# Reading an interface one substitution at a time: a minibinder against a DUF5666 domain-containing protein

The target is a DUF5666 domain-containing protein, named for a domain of unknown function; the sequence shown may be only one domain of it. The binder is a minibinder of 82 residues. Every structure and every outcome below comes from a prediction model, not from a laboratory measurement, so whether any of these designs really binds is unknown.

Target sequence: MGRWSAGVWLLVVLVGGQLIRTVPATAAAPATVFAEGTITSISPDALVVATSRGSTQVKLTPQTRVSRRIAATLDDIKAGDFIGASSRREADGSLTAVYVNIFPPSLRHQIPEGEFPWLGGNVMTNAVVAEYVTGISGRTLLVKFRDTTVRINVPPGAEITRYFATTRADLRVGRRVLALGTSGADGSLIARSIQIAPGR

Starting binder sequence: MRKKIIEILEKMSKDYDEYFKGLDELLKDYEEKIKKKGSEELKKIIKFMKKFVKYARKDEDIFIYMRKELEEKAEYMLEILE

Here is the predicted structure of the unmutated complex.
């Protein structure tokens, strides 16, 4: 019985003299749109927001999240809080906060923790407050992200805010909002999130 | 220079991609000016802002909850480059 030795040459098959090229389908994410401006009218399921480019209809759904950013104080920063701090790095390497935001607990795992370089040698820190010491010069926070511990000095002059979840009852004509969502077929914004700017 | 930044910050794009495309173009203009002046700190800032744009473009929670910080840093950059 002879051995079969087949030198198989792979031939490119031409059909009609054309090469058929397929492009892999890329999953298209819905385009995110946003509108920032003042609420000029409210209905049960929509807002009209006046933006710098004109009015935009913002549609509300049962899944639309509403949040509010308000002024807070040094005393509002507690151990266990998840915060975002924008800090100036001092000549000795220490961090002095210009701004601290206290995130709601529901965002603990959605906002990436870490340390990010920022403008002017500033540092953005998203971390959990492990402990703090209160003194005449404000608060010194010991914050943790992953395996890293960082000390942040928060002077009395630092701007402190917090976000909290709220309801559509806080959406009122005259308030400024930032809405994000997807574009509806009629050019409206179908809102996933609406943040109410800090009040006066 | 100031007019471009004001256009981005005041005339907010409806389209998320257009907003970040405009911001990318602004950052390229800053990079060109920084090459002539040679500041290493400003080069680090531009690199960082590009990373932030990349993250915020992919995650709207990063954008909506950190937008104030982005705007403050854009104003700071304007003051330095003016």
């Amino acid at each position: 019985m002879g051995r079969w030795s087949a030198g198989v040459w792979l031939l490119v098959v031409l059909v009609g003299g054309q090469l058929i090229r397929t492009v892999p389908a890329t999953a298209a994410a819905p385009a995110t749109v946003f509108a920032e401006g003042t609420i000029t009218s409210i209905s049960p399921d929509a807002l009209v927001v006046a933006t710098s480019r004109g009015s935009t209809q913002v549609k509300l759904t049962p899944q639309t999240r509403v949040s509010r950013r308000i002024a807070a104080t040094l005393d509002d920063i507690k151990a266990g809080d998840f915060i975002g701090a924008s800090s100036r790095r001092e000549a000795d390497g220490s961090l002095t906060a210009v701004y601290v935001n206290i995130f709601p607990p529901s965002l603990r795992h959605q906002i990436p923790e870490g340390e990010f370089p920022w403008l002017g040698g500033n540092v953005m820190t998203n971390a959990v407050v492990a402990e703090y010491v209160t003194g005449i010069s404000g608060r010194t926070l010991l914050v943790k992200f992953r395996d890293t511990t960082v000390r942040i000095n928060v002077p009395p002059g630092a701007e402190i805010t917090r976000y909290f979840a709220t309801t559509r009852a806080d959406l009122r004509v005259g308030r400024r909002v930032l809405a994000l969502g997807t574009s509806g077929a009629d050019g409206s914004l179908i809102a996933r999130s609406i943040q109410i700017a800090p009040g006066r | 220079m100031r007019k471009k930044i004001i256009e981005i910050l005041e005339k907010m794009s409806k389209d998320y991609d257009e907003y970040f495309k405009g911001l990318d173009e602004l950052l390229k203009d800053y990079e060109e000016k920084i090459k002539k002046k040679g500041s290493e700190e400003l080069k680090k800032i531009i690199k960082f802002m590009k990373k932030f744009v990349k993250y915020a473009r992919k995650d709207e929670d990063i954008f909506i909850y950190m937008r104030k910080e982005l705007e403050e840093k854009a104003e700071y950059m304007l003051e330095i480059l003016e």

What does the site offer? Much of it is greasy: the target's Phe116, Pro117, Trp118 and Leu119 lie close together, and Gly120 follows. Elsewhere a strand carries Thr32, Val33 and Phe34, and charged residues such as Glu36, Arg53, Arg65 and Arg69 are scattered around. The binder brings four helices joined by loops. A label such as K14N means that the binder's Lys14 becomes Asn. Each round is compared with the best design so far, which at first is the starting design.

## K14N and K51M

What verdict would you give K14N, in the loop after helix 1, together with K51M, on helix 3, for binding the target?

Result: Favourable; predicted binding goes up, and both substitutions are carried forward.

The starting design has no reliable predicted placement, so there are no earlier contacts to compare. Now Asn14 packs against the target's Val33 and pairs backbone to backbone with Phe34, while Met51 has no lasting contact. Both changes remove a positive charge, which may help, but the round cannot say which one matters.

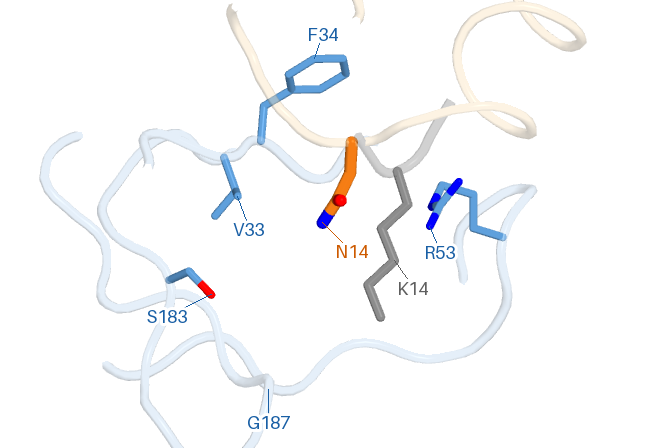
Close-up of K14N, with the old side chain in gray, the new one in orange and the target's residues, including Val33 and Phe34, in blue. Here and below, any dashes link polar atoms that lie close in one sampled model; the text counts only contacts that most of the models share.

## L26A and K68N

Which direction does the predicted affinity for the target move with L26A, on helix 2, and K68N, on helix 4?

Result: Nowhere; it stays about level, and the best design so far is unchanged.

Neither Leu26 nor Lys68 holds the target steadily beforehand. Afterwards Ala26 only grazes the target's Leu11, and Asn68 grazes its Arg69 and Tyr163. The pose shifts, and the binder's Ile62 gains packing on Gln110. Probably little changes because neither original side chain has a firm contact to lose.

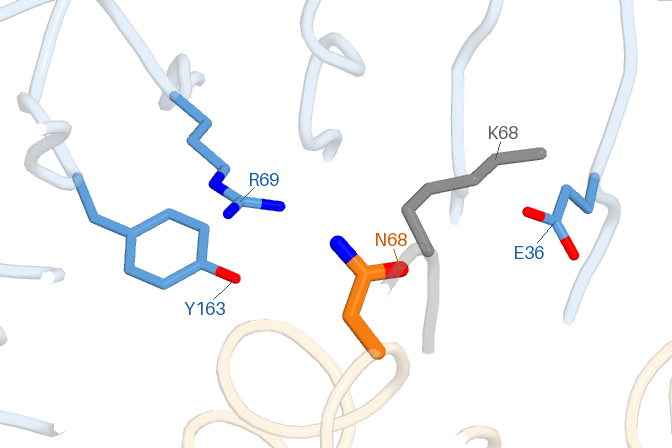
Close-up of K68N beside the target's Glu36, Arg69 and Tyr163.

## E10K

How does E10K, on helix 1, alter the way the binder is predicted to recognise the target?

Result: Recognition is about the same, and Glu10 stays.

Glu10 sits near the target's Glu36, where two negative charges repel. Lys10 turns that clash into a salt bridge. Yet the binder's Ile64 loses its backbone hydrogen bond to the target's Gln195, which may offset the gain.

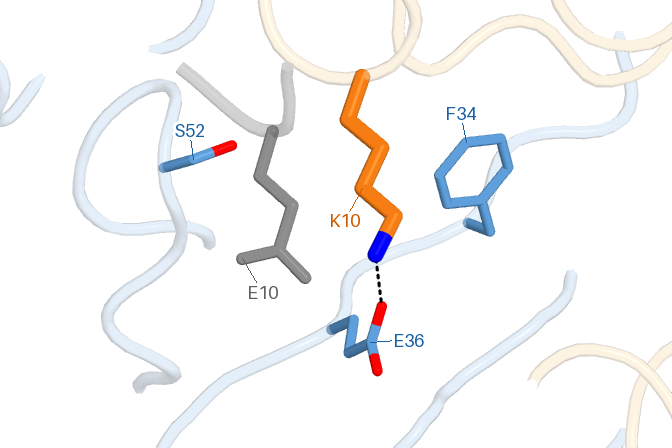
Close-up of E10K beside the target's Phe34, Glu36 and Ser52.

## Y19M and E69M

Do Y19M, on helix 2, and E69M, on helix 4, undermine what the best design so far already does well against the target?

Result: Yes, they undermine it; predicted binding falls by a large margin, and neither is kept.

Before the change, Tyr19 packs on the target's Phe34, and the binder's Glu69 forms a salt bridge with the target's Arg69. With both methionines in place, the model offers no reliable placement. Methionine has neither an aromatic ring nor a charge, a likely handicap at these positions, though the two losses cannot be separated.

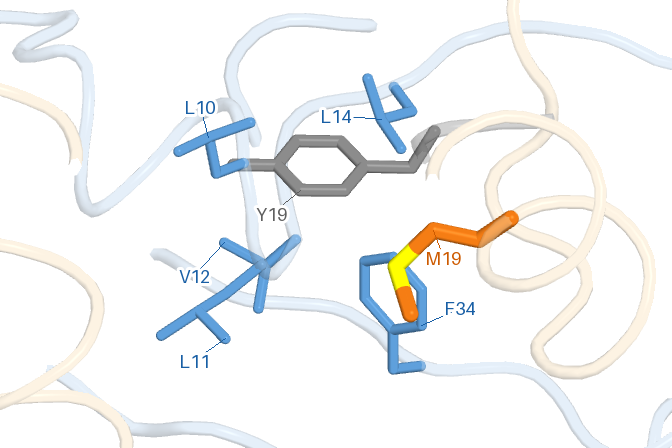
Close-up of Y19M, with the target's Phe34 and nearby residues Leu10 to Leu14.

## I45Q

Is predicted binding to the target enhanced by the I45Q variant, on helix 3?

Result: Yes, enhanced by a large margin; Gln45 joins the best design so far.

Ile45 packs on the target's Leu119. Gln45 packs on Pro117 instead, and its side chain hydrogen-bonds to the backbone of Trp118, something isoleucine cannot do. That is a plausible reason for the gain, but the whole pose shifts too. The binder's Ile62, Ile64 and Met66 gain packing on the target's Gln110, Ile194 and Phe103, while Met12 loses a backbone hydrogen bond to Arg53.

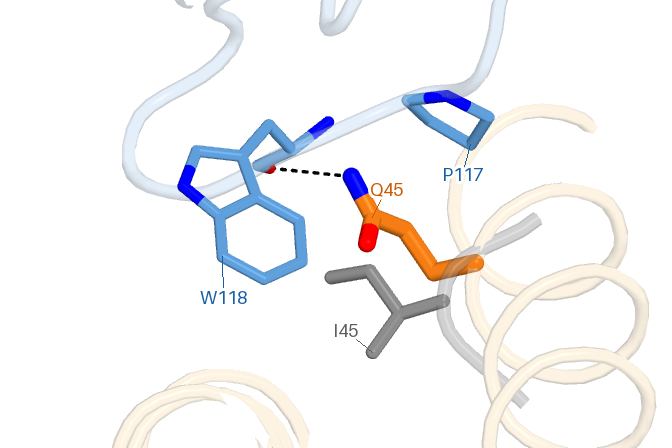
Close-up of I45Q beside the target's Pro117 and Trp118, with the old binder laid onto the new pose.

## F48Y and Y76E

Do F48Y, on helix 3, and Y76E, on helix 4, reduce predicted binding to the target?

Result: No, binding roughly holds, and neither substitution is carried forward.

Tyr48 packs on the target's Phe116 and Pro117 just as Phe48 does, perhaps because both are aromatic. Glu76 keeps Tyr76's packing on Leu119 and its hydrogen bond to the backbone of Gly120, but loses packing on that glycine. Elsewhere the binder's Phe52 gains packing on Pro112, Phe116 and Met124, while Gln45 loses its hydrogen bond to Trp118.

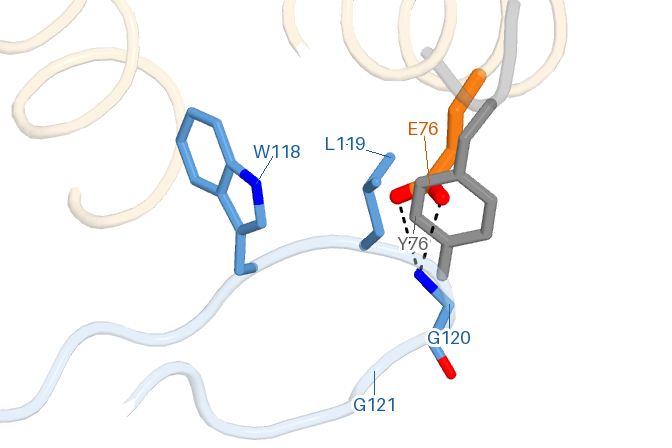
Close-up of Y76E beside the target's Trp118, Leu119, Gly120 and Gly121.

## N14R

What verdict would you give N14R, back in the loop after helix 1, for binding the target?

Result: Neutral; predicted binding is about flat, and Asn14 stays.

The backbone pairing with the target's Phe34 survives, as it does not depend directly on the side chain. Arg14 does come near the target's Arg53, a like charge. Any cost of that repulsion seems too small to show.

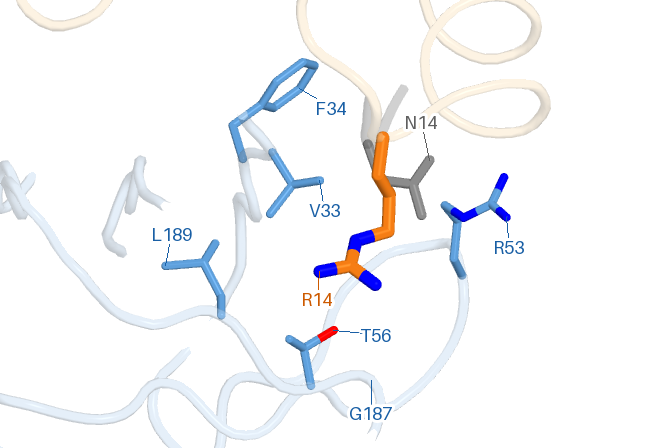
Close-up of N14R beside the target's Val33, Phe34 and Arg53.

## N14E and K73E

Which direction does the predicted affinity for the target move with N14E, in the same loop, and K73E, on helix 4?

Result: Downward; the best design so far keeps Asn14 and Lys73.

Glu14 retains the backbone pairing with Phe34 and adds a salt bridge with the target's Arg53. Lys73 starts with hydrogen bonds to the backbone of Pro117 and Trp118; Glu73 bonds to the backbone of Leu119 instead, still packing on Trp118 and Leu119. Gln45 also loses its hydrogen bond to Trp118. The new salt bridge evidently does not make up for the rest, but the pair cannot be split.

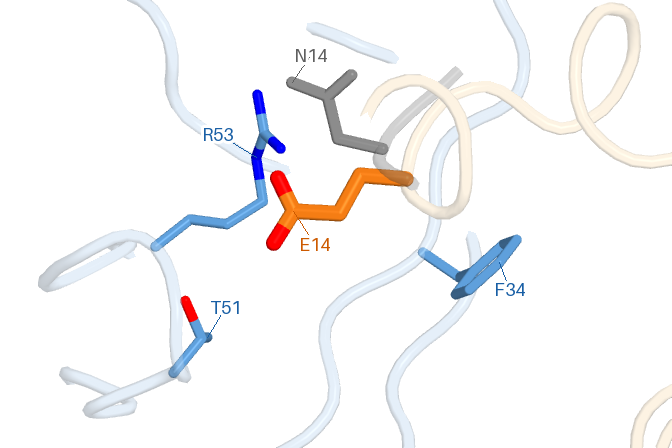
Close-up of N14E beside the target's Phe34, Thr51 and Arg53.

## I64F and Y76M

How do I64F and Y76M, both on helix 4, alter the way the binder is predicted to recognise the target?

Result: Recognition worsens, and both are set aside.

Phe64 keeps Ile64's packing on the target's Leu178, Ser193, Ile194 and Gln195, and adds Leu180. Met76 still packs on Leu119, but loses both the packing on Gly120 and the hydrogen bond to its backbone. Methionine's side chain lacks tyrosine's hydroxyl, a likely part of the cost. The pose also shifts, so position 64 is not cleared of blame.

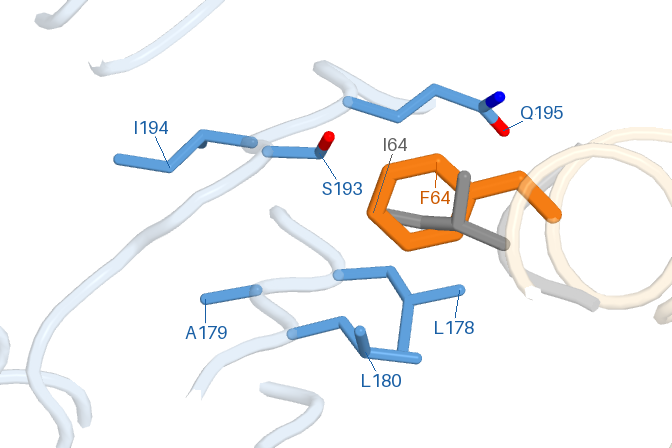
Close-up of I64F beside the target's Leu178, Leu180, Ser193, Ile194 and Gln195.

## M12L, F48Y and D59N

Do M12L, on helix 1, F48Y, on helix 3, and D59N, in the loop before helix 4, undermine what the best design so far already does well against the target?

Result: No, they build on it; predicted binding improves, and all three are carried forward.

Leu12 merely grazes the target's Phe34, as Met12 does. Tyr48 keeps its hold on Phe116 and Pro117 and adds Trp118. Asn59 hydrogen-bonds to the target's Gln110, which Asp59 only grazes. Nearby, Tyr30 reaches Leu119, Lys44 reaches Pro117 and Gln45 reaches Trp118, while Tyr65 gives up Pro104 and Leu107. The wider greasy contact probably helps, but no single substitution earns the credit.

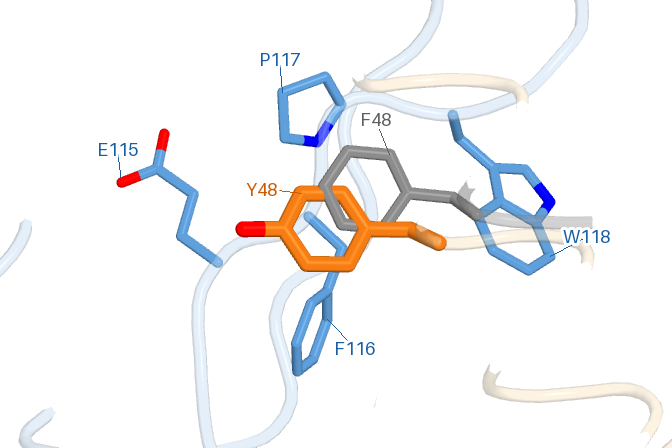
Close-up of F48Y beside the target's Glu115, Phe116, Pro117 and Trp118.

## D15Y and R57K

Is predicted binding to the target enhanced by the variant with D15Y, in the loop after helix 1, and R57K, on helix 3?

Result: No, diminished; Asp15 and Arg57 remain.

Asp15 only grazes the strand from Ala31 to Phe34, whereas Tyr15 packs on Ala31 and Val33. Position 57 has no lasting contact either way. The binder's Tyr65 loses packing on the target's Arg69, but the contacts do not clearly explain the drop.

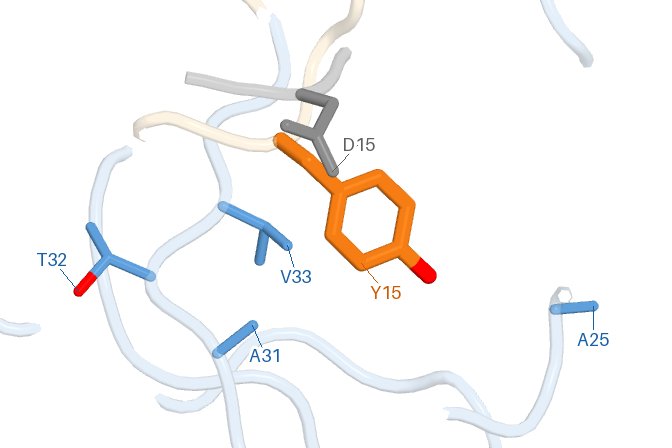
Close-up of D15Y beside the target's Ala25, Ala31, Thr32 and Val33.

## E41R and M49L

Do E41R and M49L, both on helix 3, reduce predicted binding to the target?

Result: Yes, they reduce it by a large margin, and neither is kept.

Met49 packs on the target's Trp118 and Leu119; Leu49 holds nothing steadily. Position 41 moves from grazing Pro117 to grazing Gly121. Tyr30, Lys44 and Gln45 also lose contacts with the greasy patch. Leucine is greasy too, so the shorter side chain may be what fails here.

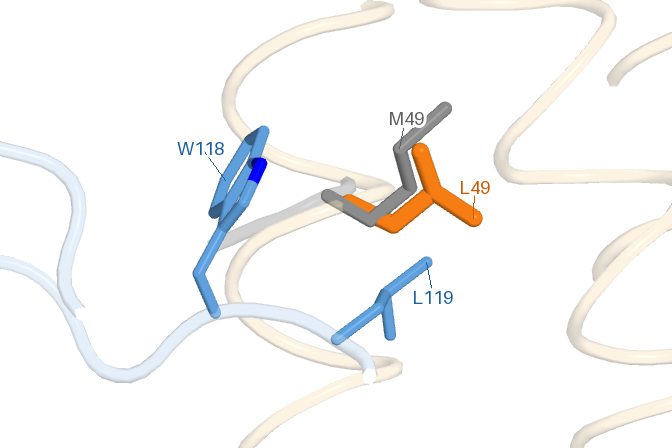
Close-up of M49L beside the target's Trp118 and Leu119.

## Y16A, Y65I and Y76E

What verdict would you give Y16A, on helix 2, with Y65I and Y76E, on helix 4, for binding the target?

Result: Unfavourable; predicted binding goes down by a large margin, and all three tyrosines stay.

Ala16 keeps the backbone pairing with the target's Thr32 but loses packing on Leu180. Ile65 loses the backbone hydrogen bond to Arg69 and packing on Arg69 and Asn101, though it still packs on Phe103 and Tyr163. Glu76 trades packing on Gly120 for a hydrogen bond to its backbone. Three aromatic rings vanish at once, a likely but undivided cause.

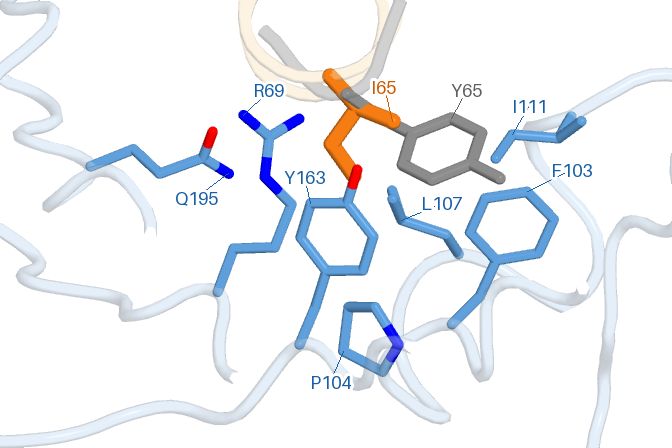
Close-up of Y65I beside the target's Arg69, Phe103, Leu107 and Tyr163.

## E41R and A56M

Which direction does the predicted affinity for the target move with E41R and A56M, both on helix 3?

Result: Downward, so Glu41 and Ala56 stay.

Arg41 looks busy: it packs on the target's Pro117 and Gly121 and hydrogen-bonds to the backbone of Trp118 and Asn122. Position 56 touches nothing steadily before or after. Meanwhile Tyr30 loses Leu119, and Gln45 loses Trp118 and Leu119. The new polar contacts perhaps come at the expense of greasy ones.

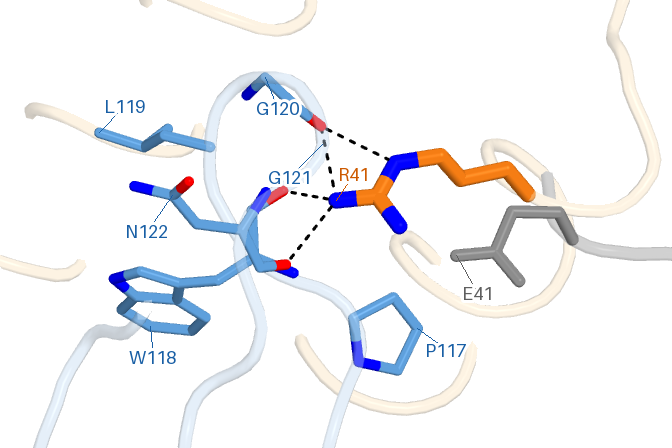
Close-up of E41R beside the target's Pro117, Trp118, Gly121 and Asn122.

## D15Y, K73N and Y76E

How do D15Y, in the loop after helix 1, and K73N and Y76E, on helix 4, alter the way the binder is predicted to recognise the target?

Result: Recognition worsens by a large margin, and none of the three is carried forward.

Tyr15 again packs on the target's Ala31 and Val33. Asn73 packs on Trp118 and Leu119 but loses Lys73's hydrogen bond to the backbone of Leu119, perhaps because it is shorter. Glu76 keeps Leu119 and loses Gly120. Tyr30, Tyr48 and Met49 each drop a contact with Trp118 or Leu119.

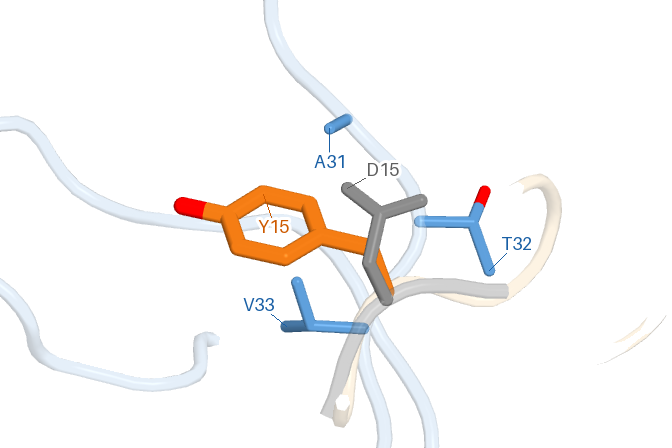
Close-up of D15Y beside the target's Ala31, Thr32 and Val33.

## E41R and I64L

Do E41R, on helix 3, and I64L, on helix 4, undermine what the best design so far already does well against the target?

Result: Yes, they undermine it by a large margin in the prediction, and both are dropped.

Arg41 hydrogen-bonds to the backbone of Trp118 and packs on Gly121. Leu64 keeps Leu178 and gains a backbone hydrogen bond to Gln195, but loses packing on Ser193 and Gln195. Tyr30 and Gln45 again lose their packing on the greasy patch. Leucine and isoleucine are so alike in size and polarity that chemistry alone does not explain so large a fall.

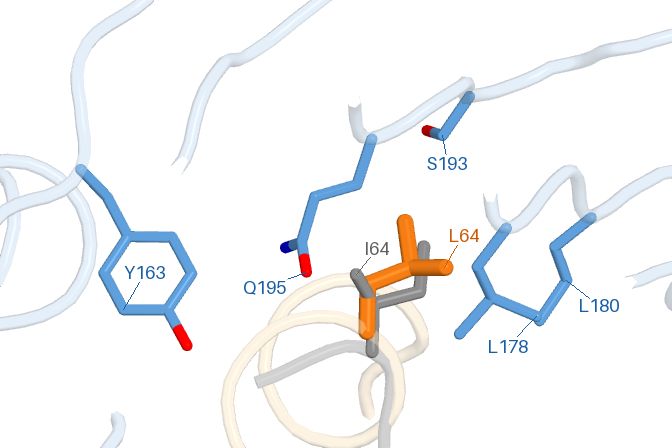
Close-up of I64L beside the target's Leu178, Ser193 and Gln195.

## Q45M

Is predicted binding to the target enhanced by the Q45M variant, on helix 3?

Result: No, strongly diminished; Gln45 stays.

Gln45 packs on the target's Pro117, Trp118 and Leu119; Met45 packs only on Gly120. The pose shifts, and Tyr30, Met49 and Phe52 lose contacts with Leu119, Trp118 and Pro112. This substitution stands alone, so the fall belongs to it. The likely reason is that this spot suits a polar side chain better than a purely greasy one.

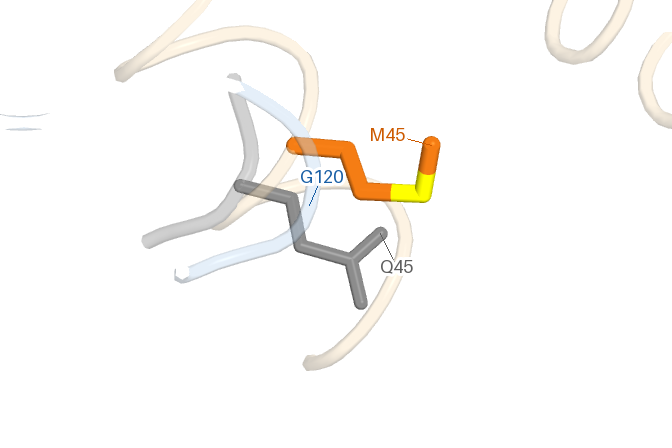
Close-up of Q45M beside the target's Gly120, with the old binder laid onto the new pose.

## F52I, Y65I and Y76E

Do F52I, on helix 3, and Y65I and Y76E, on helix 4, reduce predicted binding to the target?

Result: Yes, they reduce it by a large margin, and the best design so far stands.

Phe52 packs on the target's Pro112, Phe116, Trp118 and Met124; Ile52 keeps only Pro112. Ile65 loses the backbone hydrogen bond to Arg69 and most of Tyr65's packing. Glu76 keeps Leu119 but not Gly120. Losing aromatic rings among greasy and aromatic partners is the likely problem, though the shares remain unknown.

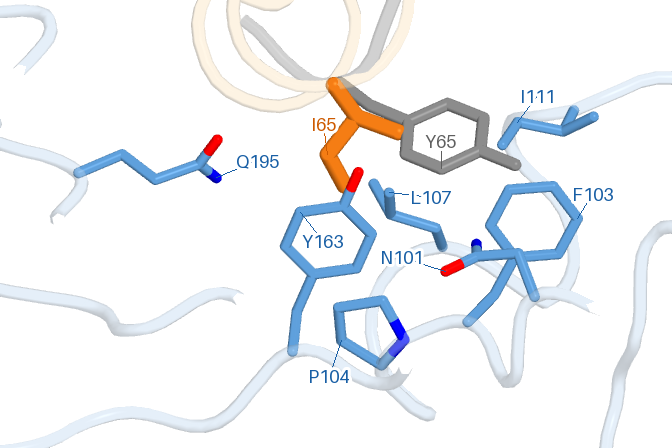
Close-up of Y65I beside the target's Asn101, Phe103, Pro104 and Tyr163.

## The overall best design

The best design overall is the one reached with M12L, F48Y and D59N. Relative to the start it carries K14N, K51M, I45Q and those three, and it is predicted to bind far better, with a confident interface.

Final binder sequence: MRKKIIEILEKLSNDYDEYFKGLDELLKDYEEKIKKKGSEELKKQIKYMKMFVKYARKNEDIFIYMRKELEEKAEYMLEILE

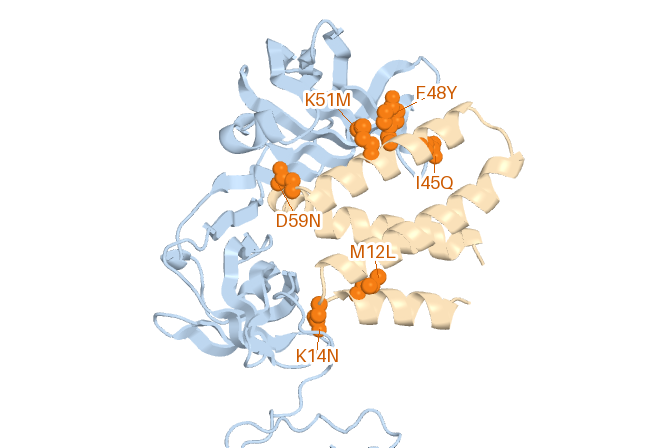
The whole final complex, with the target in pale blue, the binder in pale orange and the side chains that differ from the start as orange spheres.

## What this target wants from a binder

The predictions favor a broad, largely aromatic and greasy surface against the target's Phe116 to Gly120. Helix 3 supplies much of it through Tyr48, Met49 and Phe52, with Tyr30 and Tyr76 alongside. Replacing Met49 or Phe52 appears only in rounds that fall far, always with other substitutions. Position 76 is less certain: glutamate there is level in one round and part of large falls in others.

Position 45 gives the clearest lesson, since it is tested alone in both directions: glutamine is favored over isoleucine and methionine. Lys73 also seems worth keeping, as its side chain reaches the target's backbone, though both replacements are tested in company.

At the other edge, the predictions favor tyrosine at 16, 19 and 65, and backbone pairing with Thr32 and Phe34. Position 14 tolerates arginine as well as asparagine. Charges should match: in the final model the binder's Glu60, Asp61 and Arg67 form salt bridges with the target's Arg192, Arg65 and Glu36. Yet a new salt bridge is no guarantee, as E10K shows by staying level.

What is best avoided? The predictions advise against a greasy side chain at 45, and, with less certainty, against arginine at 41, tyrosine at 15 and changes to Ile64. Above all, they warn against counting new contacts without asking which old ones are lost.